# Mutating a minibinder against hydrogenase maturation protease

The target was a bacterial hydrogenase maturation protease.

Target sequence: MSGEKIKKILIFGYGNVLRGDDGLGQMLSEKIEALRLEGVTCESDIQLEIEDSAIAAEHGIIVFADSSVDCKEPYEFTKLSPKESVSITSHSVAPEGILHLAGLCFNSSVQGYLLAIRGYEFNFFVDRISKQAEQNLNEAFEFLKGFISDNCEIHI

Starting binder sequence: MSKRLERSLSRLQKLEESLAEIAAEAEASSDSSESSRELREAVLALQRFVRSKIPDRERKLARARQ

The two are predicted to dock like this:
Amino acid sequence: MSGEKIKKILIFGYGNVLRGDDGLGQMLSEKIEALRLEGVTCESDIQLEIEDSAIAAEHGIIVFADSSVDCKEPYEFTKLSPKESVSITSHSVAPEGILHLAGLCFNSSVQGYLLAIRGYEFNFFVDRISKQAEQNLNEAFEFLKGFISDNCEIHI
Amino acid sequence: MSKRLERSLSRLQKLEESLAEIAAEAEASSDSSESSRELREAVLALQRFVRSKIPDRERKLARARQ
């Protein structure tokens, strides 16, 4: 029995953990992973890669977690639409591009959200976030737990 | 480490295979519209890009298994 009646949720946190507050997305994903919630998969990486569309396609919901220098404090949560354009020359892929490829290549109806966490200090410094960013991370964590609870029928 | 590389390679292969199928379907189509040609060209470029990443991932996986 595969548990096909539960919504599978992917939390994908990204950013450079060696650039101060740019580590917020990965830290959020790690905090959720530590809860060991059934039906929730967590991924962390420095940046999105084109092949991440394959794992996104395996889920009903993906939440992209990232830092932002200019979003509303403490964070902004936005539903995304797939975007057709994907930049191959830069080797970078935006969350909307991941959603587009999931639909195009895997016929997926995965729904995507961006959880942008307000950050302040992005200097090269080993694995440390600013104090205000830590407060924002904690608020985003509590929000995301609630979102997961509302959208995942199996959790503990 | 090895398991992470295995998953990445598998995902790249699945993506490459899907793009190849889409490209083949587009090539078999006789639709000559500008939109169809642009889609085909974009898919082919993307397929080439994904295909180019596979050998590097295979080499990394082979080294991780030593």
């Amino acid at each position: 029995m595969s548990g096909e009646k539960i919504k599978k949720i992917l939390i994908f946190g990204y950013g450079n953990v060696l650039r101060g507050d740019d580590g917020l997305g990965q830290m959020l994903s790690e905090k959720i992973e530590a809860l060991r919630l059934e039906g929730v998969t967590c991924e962390s990486d420095i940046q999105l890669e084109i092949e991440d569309s394959a794992i996104a396609a395996e889920h009903g919901i993906i939440v992209f977690a990232d830092s932002s220098v200019d979003c509303k404090e403490p964070y902004e949560f936005t539903k995304l639409s797939p975007k057709e354009s994907v930049s191959i020359t830069s080797h970078s892929v935006a969350p909307e591009g991941i959603l587009h490829l999931a639909g195009l290549c895997f016929n997926s109806s995965v729904q995507g959200y961006l959880l942008a966490i307000r950050g302040y200090e992005f200097n090269f410094f080993v694995d440390r976030i600013s104090k205000q960013a830590e407060q924002n991370l904690n608020e985003a964590f509590e929000f995301l737990k609630g979102f997961i609870s509302d959208n995942c029928e199996i959790h503990i | 480490m090895s398991k992470r590389l295995e998953r990445s390679l598998s995902r790249l292969q699945k993506l490459e295979e899907s793009l190849a199928e889409i490209a083949a379907e587009a090539e078999a189509s006789s639709d000559s519209s500008e939109s169809s040609r642009e889609l085909r060209e974009a898919v082919l470029a993307l397929q080439r890009f994904v295909r180019s990443k596979i050998p590097d991932r295979e080499r990394k996986l082979a080294r991780a298994r030593q």

All the structures and binding outcomes here were predicted by computation, not measured.

## L12H

We began on the binder's first helix, where Leu12 rested against the target's Glu51. The prediction for L12H: a far worse binder. The complex could no longer be modelled with confidence. Perhaps histidine's polar, rigid ring could not fill the space as leucine had. The starting sequence remained the working design.

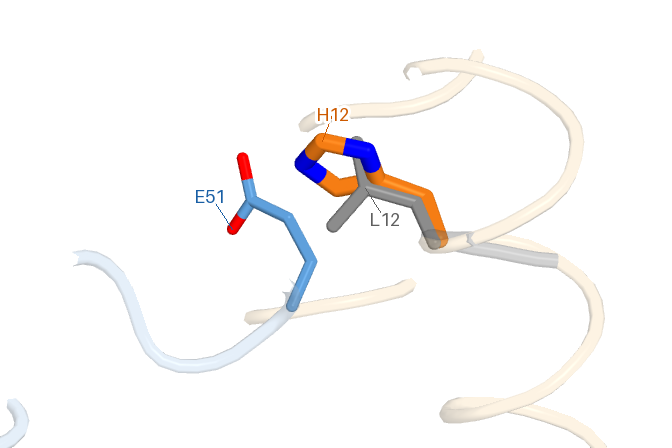
L12H near the target's Glu51, with the old side chain in gray, the new one in orange and the target in blue. Only one of the repeated predictions is pictured each time, with dashes for its possible hydrogen bonds; the text follows the consensus of the predictions, so the two can differ.

## R4K

Arg4, early in the same helix, formed a salt bridge with the target's Asp45. The R4K variant was predicted to bind better. Lysine kept that bridge and added a hydrogen bond to the backbone of target Ser44, while binder Lys53 settled against target Ile50. The shorter side chain may have placed its positive charge more neatly beside this acidic strand. R4K was carried forward.

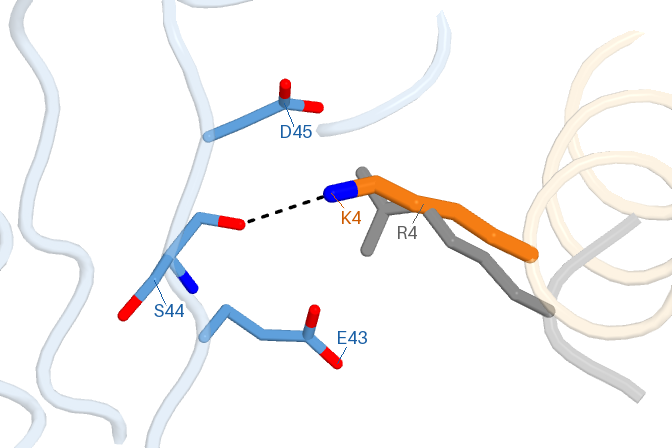
R4K with the target's Glu43, Ser44 and Asp45.

## L15I

In the middle of the first helix, Leu15 nestled among the target's Ile50, Cys105 and Phe106. Set against the working design, L15I was inferior in predicted binding. Isoleucine reached Ile50 and Phe106 but missed Cys105. Its neighbours picked up some packing, but the contacts gained with R4K disappeared. Branching close to the backbone probably suited this hydrophobic patch less well, and leucine stayed.

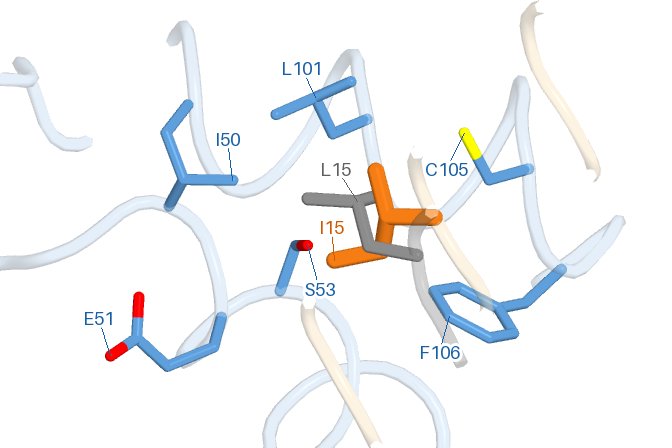
L15I among target residues including Ile50, Cys105 and Phe106.

## L15Q and L19I

This variant changed Leu15 again, together with Leu19, which lay a turn further along against the target's Cys105. Following L15Q and L19I, predicted binding was reduced. The binder took a different pose, with Gln15 hydrogen bonding to the target's Glu58 and Ala54 backbone and touching Phe106. Ile19 met target Cys105 and Phe106, and made a backbone-to-backbone hydrogen bond with Cys105. The new bonds may not have repaid the loss of leucine's hydrophobic fit, though neither mutation could be blamed alone. Both were dropped.

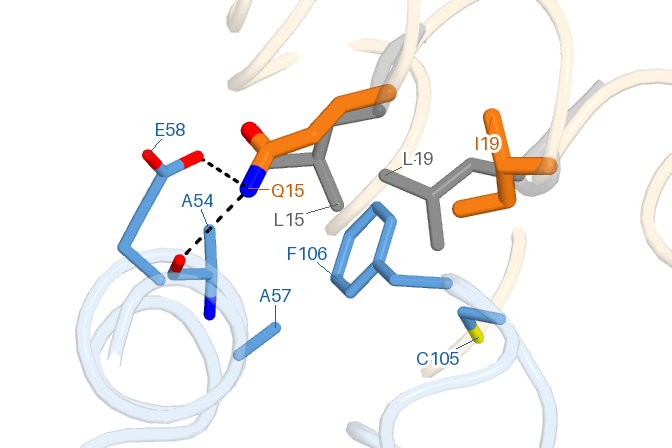
L15Q and L19I, with the old binder laid onto the new pose, near the target's Ala54, Glu58, Cys105 and Phe106.

## V50W

Over on the binder's second helix, Val50 touched the target's Ile50. One would expect the V50W variant, going by the computation, to bind far more weakly than the working design. No reliable arrangement of the two proteins emerged. Tryptophan was probably too bulky for the space, and valine stayed.

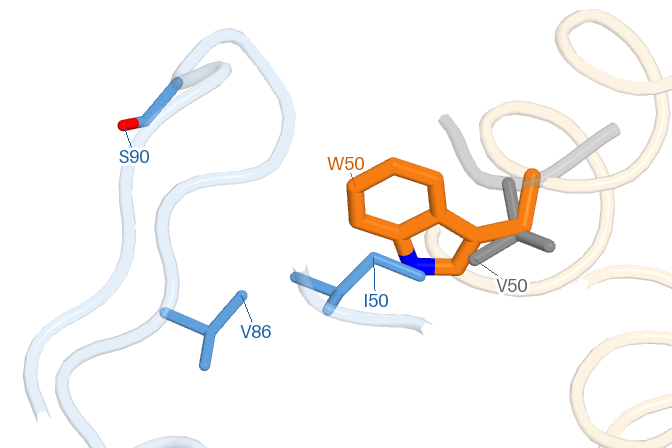
V50W with the target's Ile50, Val86 and Ser90.

## F49M

Next door, binder Phe49 leaned on the target's Ile50 and on Ile88 in a loop. As for the consequence of F49M, predicted binding improved. Methionine kept both partners. Elsewhere, binder Leu46 reached target Leu101, and the binder's Lys14 and Lys53 gained salt bridges to target Glu58 and Glu51, respectively. A flexible hydrophobic chain may have let the helices seat better than the rigid ring had. F49M joined the working design.

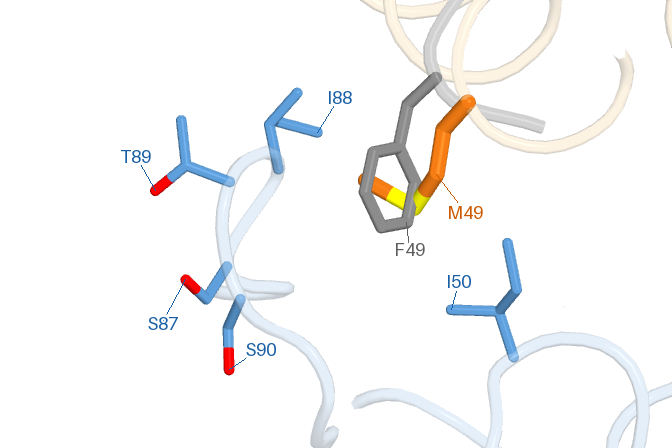
F49M with the target's Ile50 and residues Ser87 through Ser90.

## L12R

Back on the first helix, L12R put a positive charge where leucine had lain against the target's Glu51. The computed result: a much worse binder. The variant had no dependable placement on the target, so the mutation was discarded. A nearby glutamate evidently did not guarantee a useful salt bridge. Taken with L12H, this suggested that the position needed nonpolar packing.

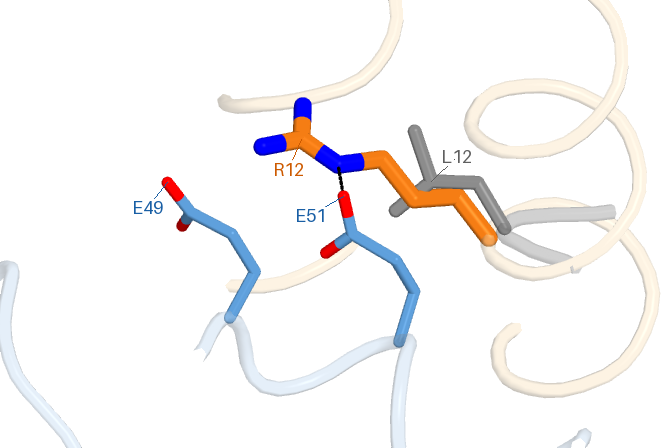
L12R near the target's Glu49 and Glu51.

## K3A and R11W

On the first helix, Lys3 had no lasting contact with the target, while Arg11 formed a salt bridge with target Glu43 and lay across Glu51, Ala54 and Ile55. The variant with K3A and R11W bound better, according to the prediction.

Ala3 stayed clear of the target, and Trp11 covered the same residues as arginine had. The binder's Lys4 and Arg7 took over the pairing with Glu43, although its Ser8 lost a hydrogen bond to Glu51. Plausibly, the broad ring improved packing while its neighbours supplied the charge, but neither mutation was tested alone. Both were carried forward.

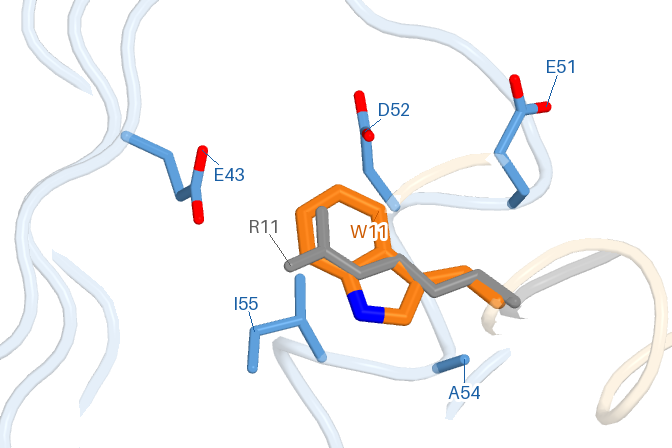
R11W with target residues including Glu43, Glu51, Ala54 and Ile55.

## A45D

Ala45, on the second helix, had no steady partner on the target. When A45D was compared with the working design, its predicted binding was indistinguishable. Aspartate did reach the target's Ile88, but a charged group probably gained little from a hydrophobic neighbour. Alanine was retained.

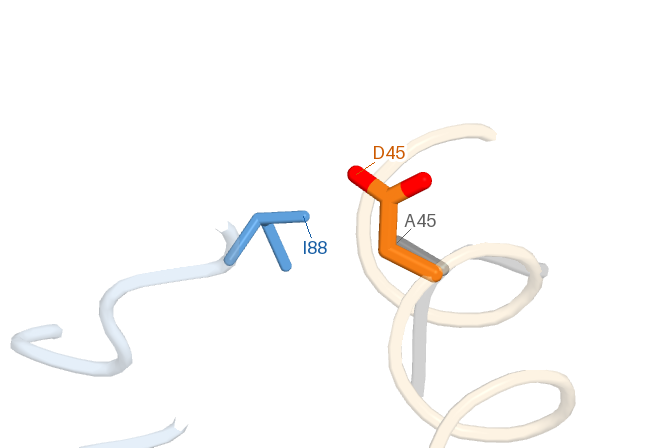
A45D beside the target's Ile88.

## V50A

By now, binder Val50 only grazed the target's Ile50. Following V50A, modelled binding was essentially unaltered. Alanine's contact was similarly faint, while binder Leu15 reached target Glu51 and binder Leu46 traded target Leu101 for Val86. Valine apparently contributed little to the interface, and the working design stayed as it was.

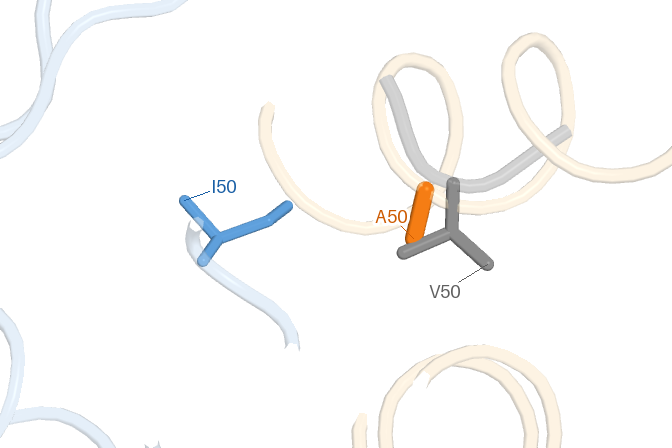
V50A beside the target's Ile50.

## S36A

Ser36 sat on the second helix, away from the interface. One would expect S36A, from the modelling, to bind about as tightly as the working design. Alanine made no lasting contact either, which likely explained the result. The mutation was not adopted.

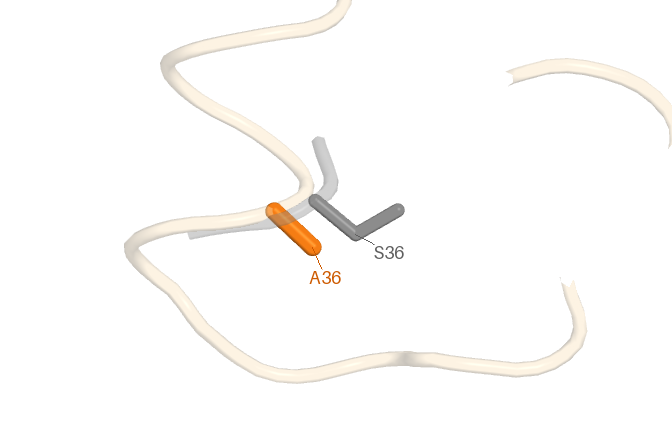
S36A, with no target residue close enough to be drawn.

## K53F

Further along the second helix, Lys53 formed salt bridges with the target's Glu49 and Glu51 and lay against Ile50. The consequence of K53F was that predicted binding worsened greatly. Phenylalanine kept only the Ile50 contact. The binder's Lys4 and Trp11 also lost target Glu43, and its Lys14 lost the bridge to Glu58. Links gained from binder Ser8 to target Glu51, and from binder Arg57 to target Glu49, apparently could not compensate. This acidic spot seemed to need a positive charge, and lysine stayed.

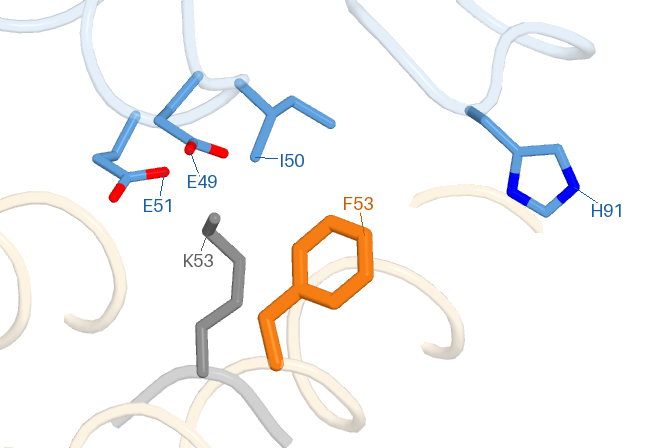
K53F with the target's Glu49, Ile50, Glu51 and His91.

## V50L

V50L enlarged the binder's Val50, which just brushed target Ile50. The prediction: no real change in binding. Leucine also made only glancing contact, and a new salt bridge from binder Arg57 to target Glu49 brought no evident benefit. The position seemed to tolerate small and medium aliphatic side chains, though not tryptophan's bulk. Valine was kept.

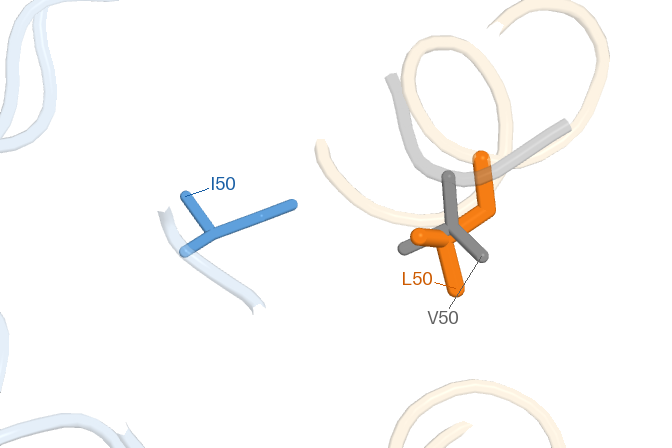
V50L beside the target's Ile50.

## K4N and A42Y

Binder Lys4 held the target's Glu43, Asp45 and Ser44 backbone, whereas Ala42, on the second helix, had no regular partner. The variant with K4N and A42Y was predicted to bind worse. Asn4 let go of the strand, Tyr42 met target Glu84, and binder Leu46 shifted from target Leu101 to Val86. Losing lysine's charge and reach was a likely cause, although the tyrosine could have contributed. Neither mutation was kept.

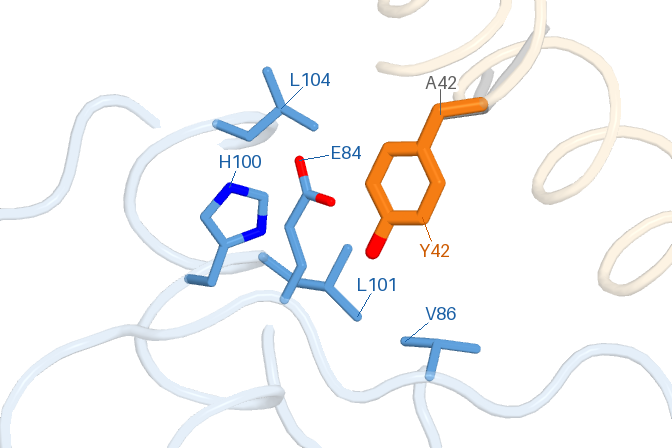
A42Y with the target's Glu84, Val86, His100, Leu101 and Leu104.

## W11R and M49R

Here both binder helices changed. Trp11 covered the target's Glu43, Glu51, Ala54 and Ile55, and Met49 touched its Ile50 and Ile88. Set against the working design, the variant with W11R and M49R showed inferior predicted binding.

Arg11 recovered its original contacts, including the bridge to Glu43, which binder Lys4 lost. Arg49 kept Ile50 and hydrogen bonded to the backbone of target Ser90, but gave up Ile88. Poorer hydrophobic packing at either position might have been responsible. Both mutations were set aside.

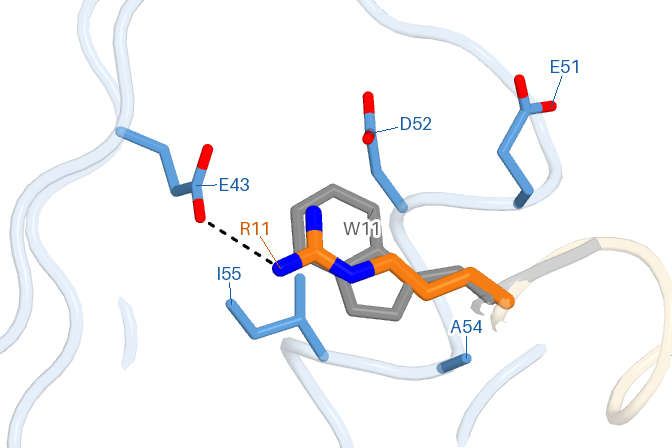
W11R with target residues including Glu43, Glu51, Ala54 and Ile55.

## S18Y

Ser18, on the first helix, sat against the target's Cys105 and hydrogen bonded to its backbone. Following S18Y, predicted binding was sharply reduced. No trustworthy model of the complex was obtained. Tyrosine also has a hydroxyl, but at the end of a large ring that probably could not fit so close to the target's backbone. Serine stayed.

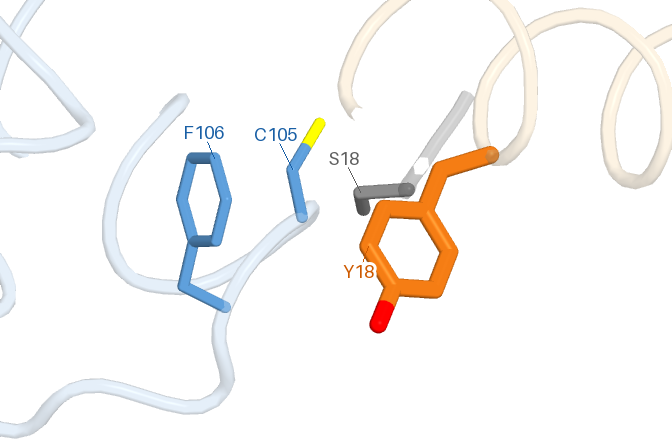
S18Y near the target's Cys105 and Phe106.

## R48V

Arg48, on the second helix, did not engage the target in any sustained way. The R48V variant was expected to bind about as tightly as the working design. Valine found no partner either, suggesting that this charge mattered little to the interface. The mutation was not carried forward.

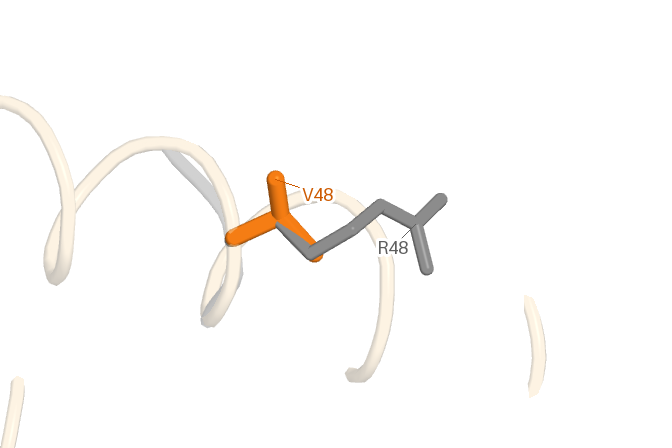
R48V, with no target residue near enough to be shown.

## K14A and K53R

On the first helix, Lys14 paired with the target's Glu58 and rested on Phe106. On the second, Lys53 engaged target Glu49, Ile50 and Glu51. With K14A and K53R together, computed binding worsened. Ala14 still touched Phe106 but could form no salt bridge. Arg53 kept lysine's contacts and added a hydrogen bond to target His91, and binder Ser8 regained its bond to Glu51. The lost Glu58 bridge was a plausible cause, but the two mutations were never separated. Neither was adopted.

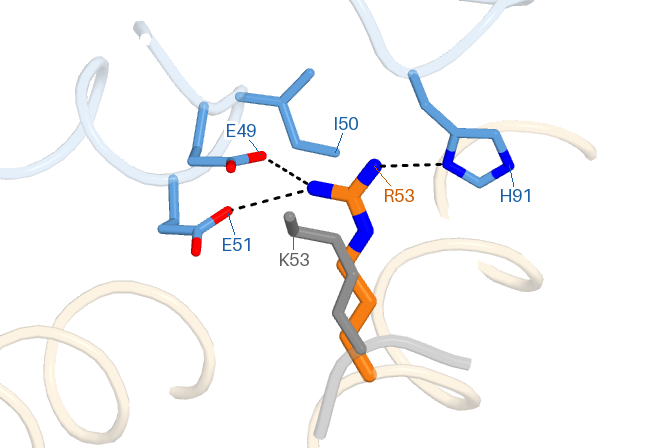
K53R with the target's Glu49, Ile50, Glu51 and His91.

## K3A, R4K, R11W and F49M together

The best design overall carried these four mutations. It was predicted to bind far better than the starting design, and its interface was modelled with confidence.

Final binder sequence: MSAKLERSLSWLQKLEESLAEIAAEAEASSDSSESSRELREAVLALQRMVRSKIPDRERKLARARQ

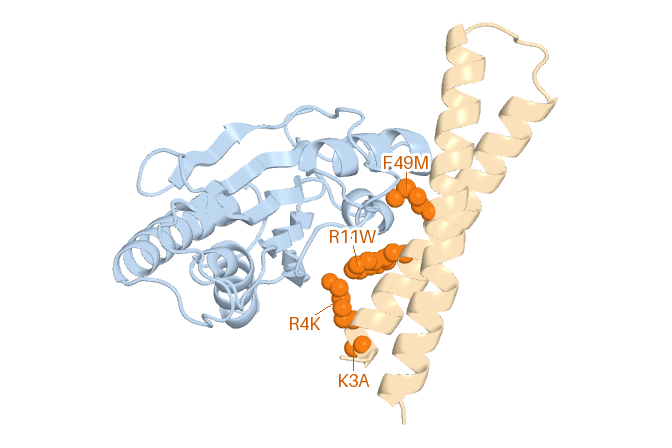
The whole final complex, with the target in pale blue, the binder in pale orange and the side chains that differ from the start as orange spheres.

So what did this target want from a binder? The predictions favored positive side chains facing its acidic residues: binder Lys4 and Arg7 at the strand bearing Glu43 and Asp45, Lys14 at Glu58, Lys53 at Glu49 and Glu51, and Arg57 at Glu51.

They also favored well-fitted nonpolar packing. That meant leucine at binder positions 12 and 15, against target Glu51 and the patch of Ile50, Cys105 and Phe106, and a flexible methionine at 49 against target Ile50 and Ile88. Tryptophan at 11 probably helped as well. The binder's small Ser18 bonded to the target's Cys105 backbone, with binder Leu19, Ile22 and Leu46 lining the same target helix.

Binder positions 36, 45 and 48 tolerated the mutations tried, without gain. The predictions argued against polar or charged residues at 12, isoleucine at 15, large rings at 18 or 50, and giving up the positive charge at 53, and probably at 4 and 14 too.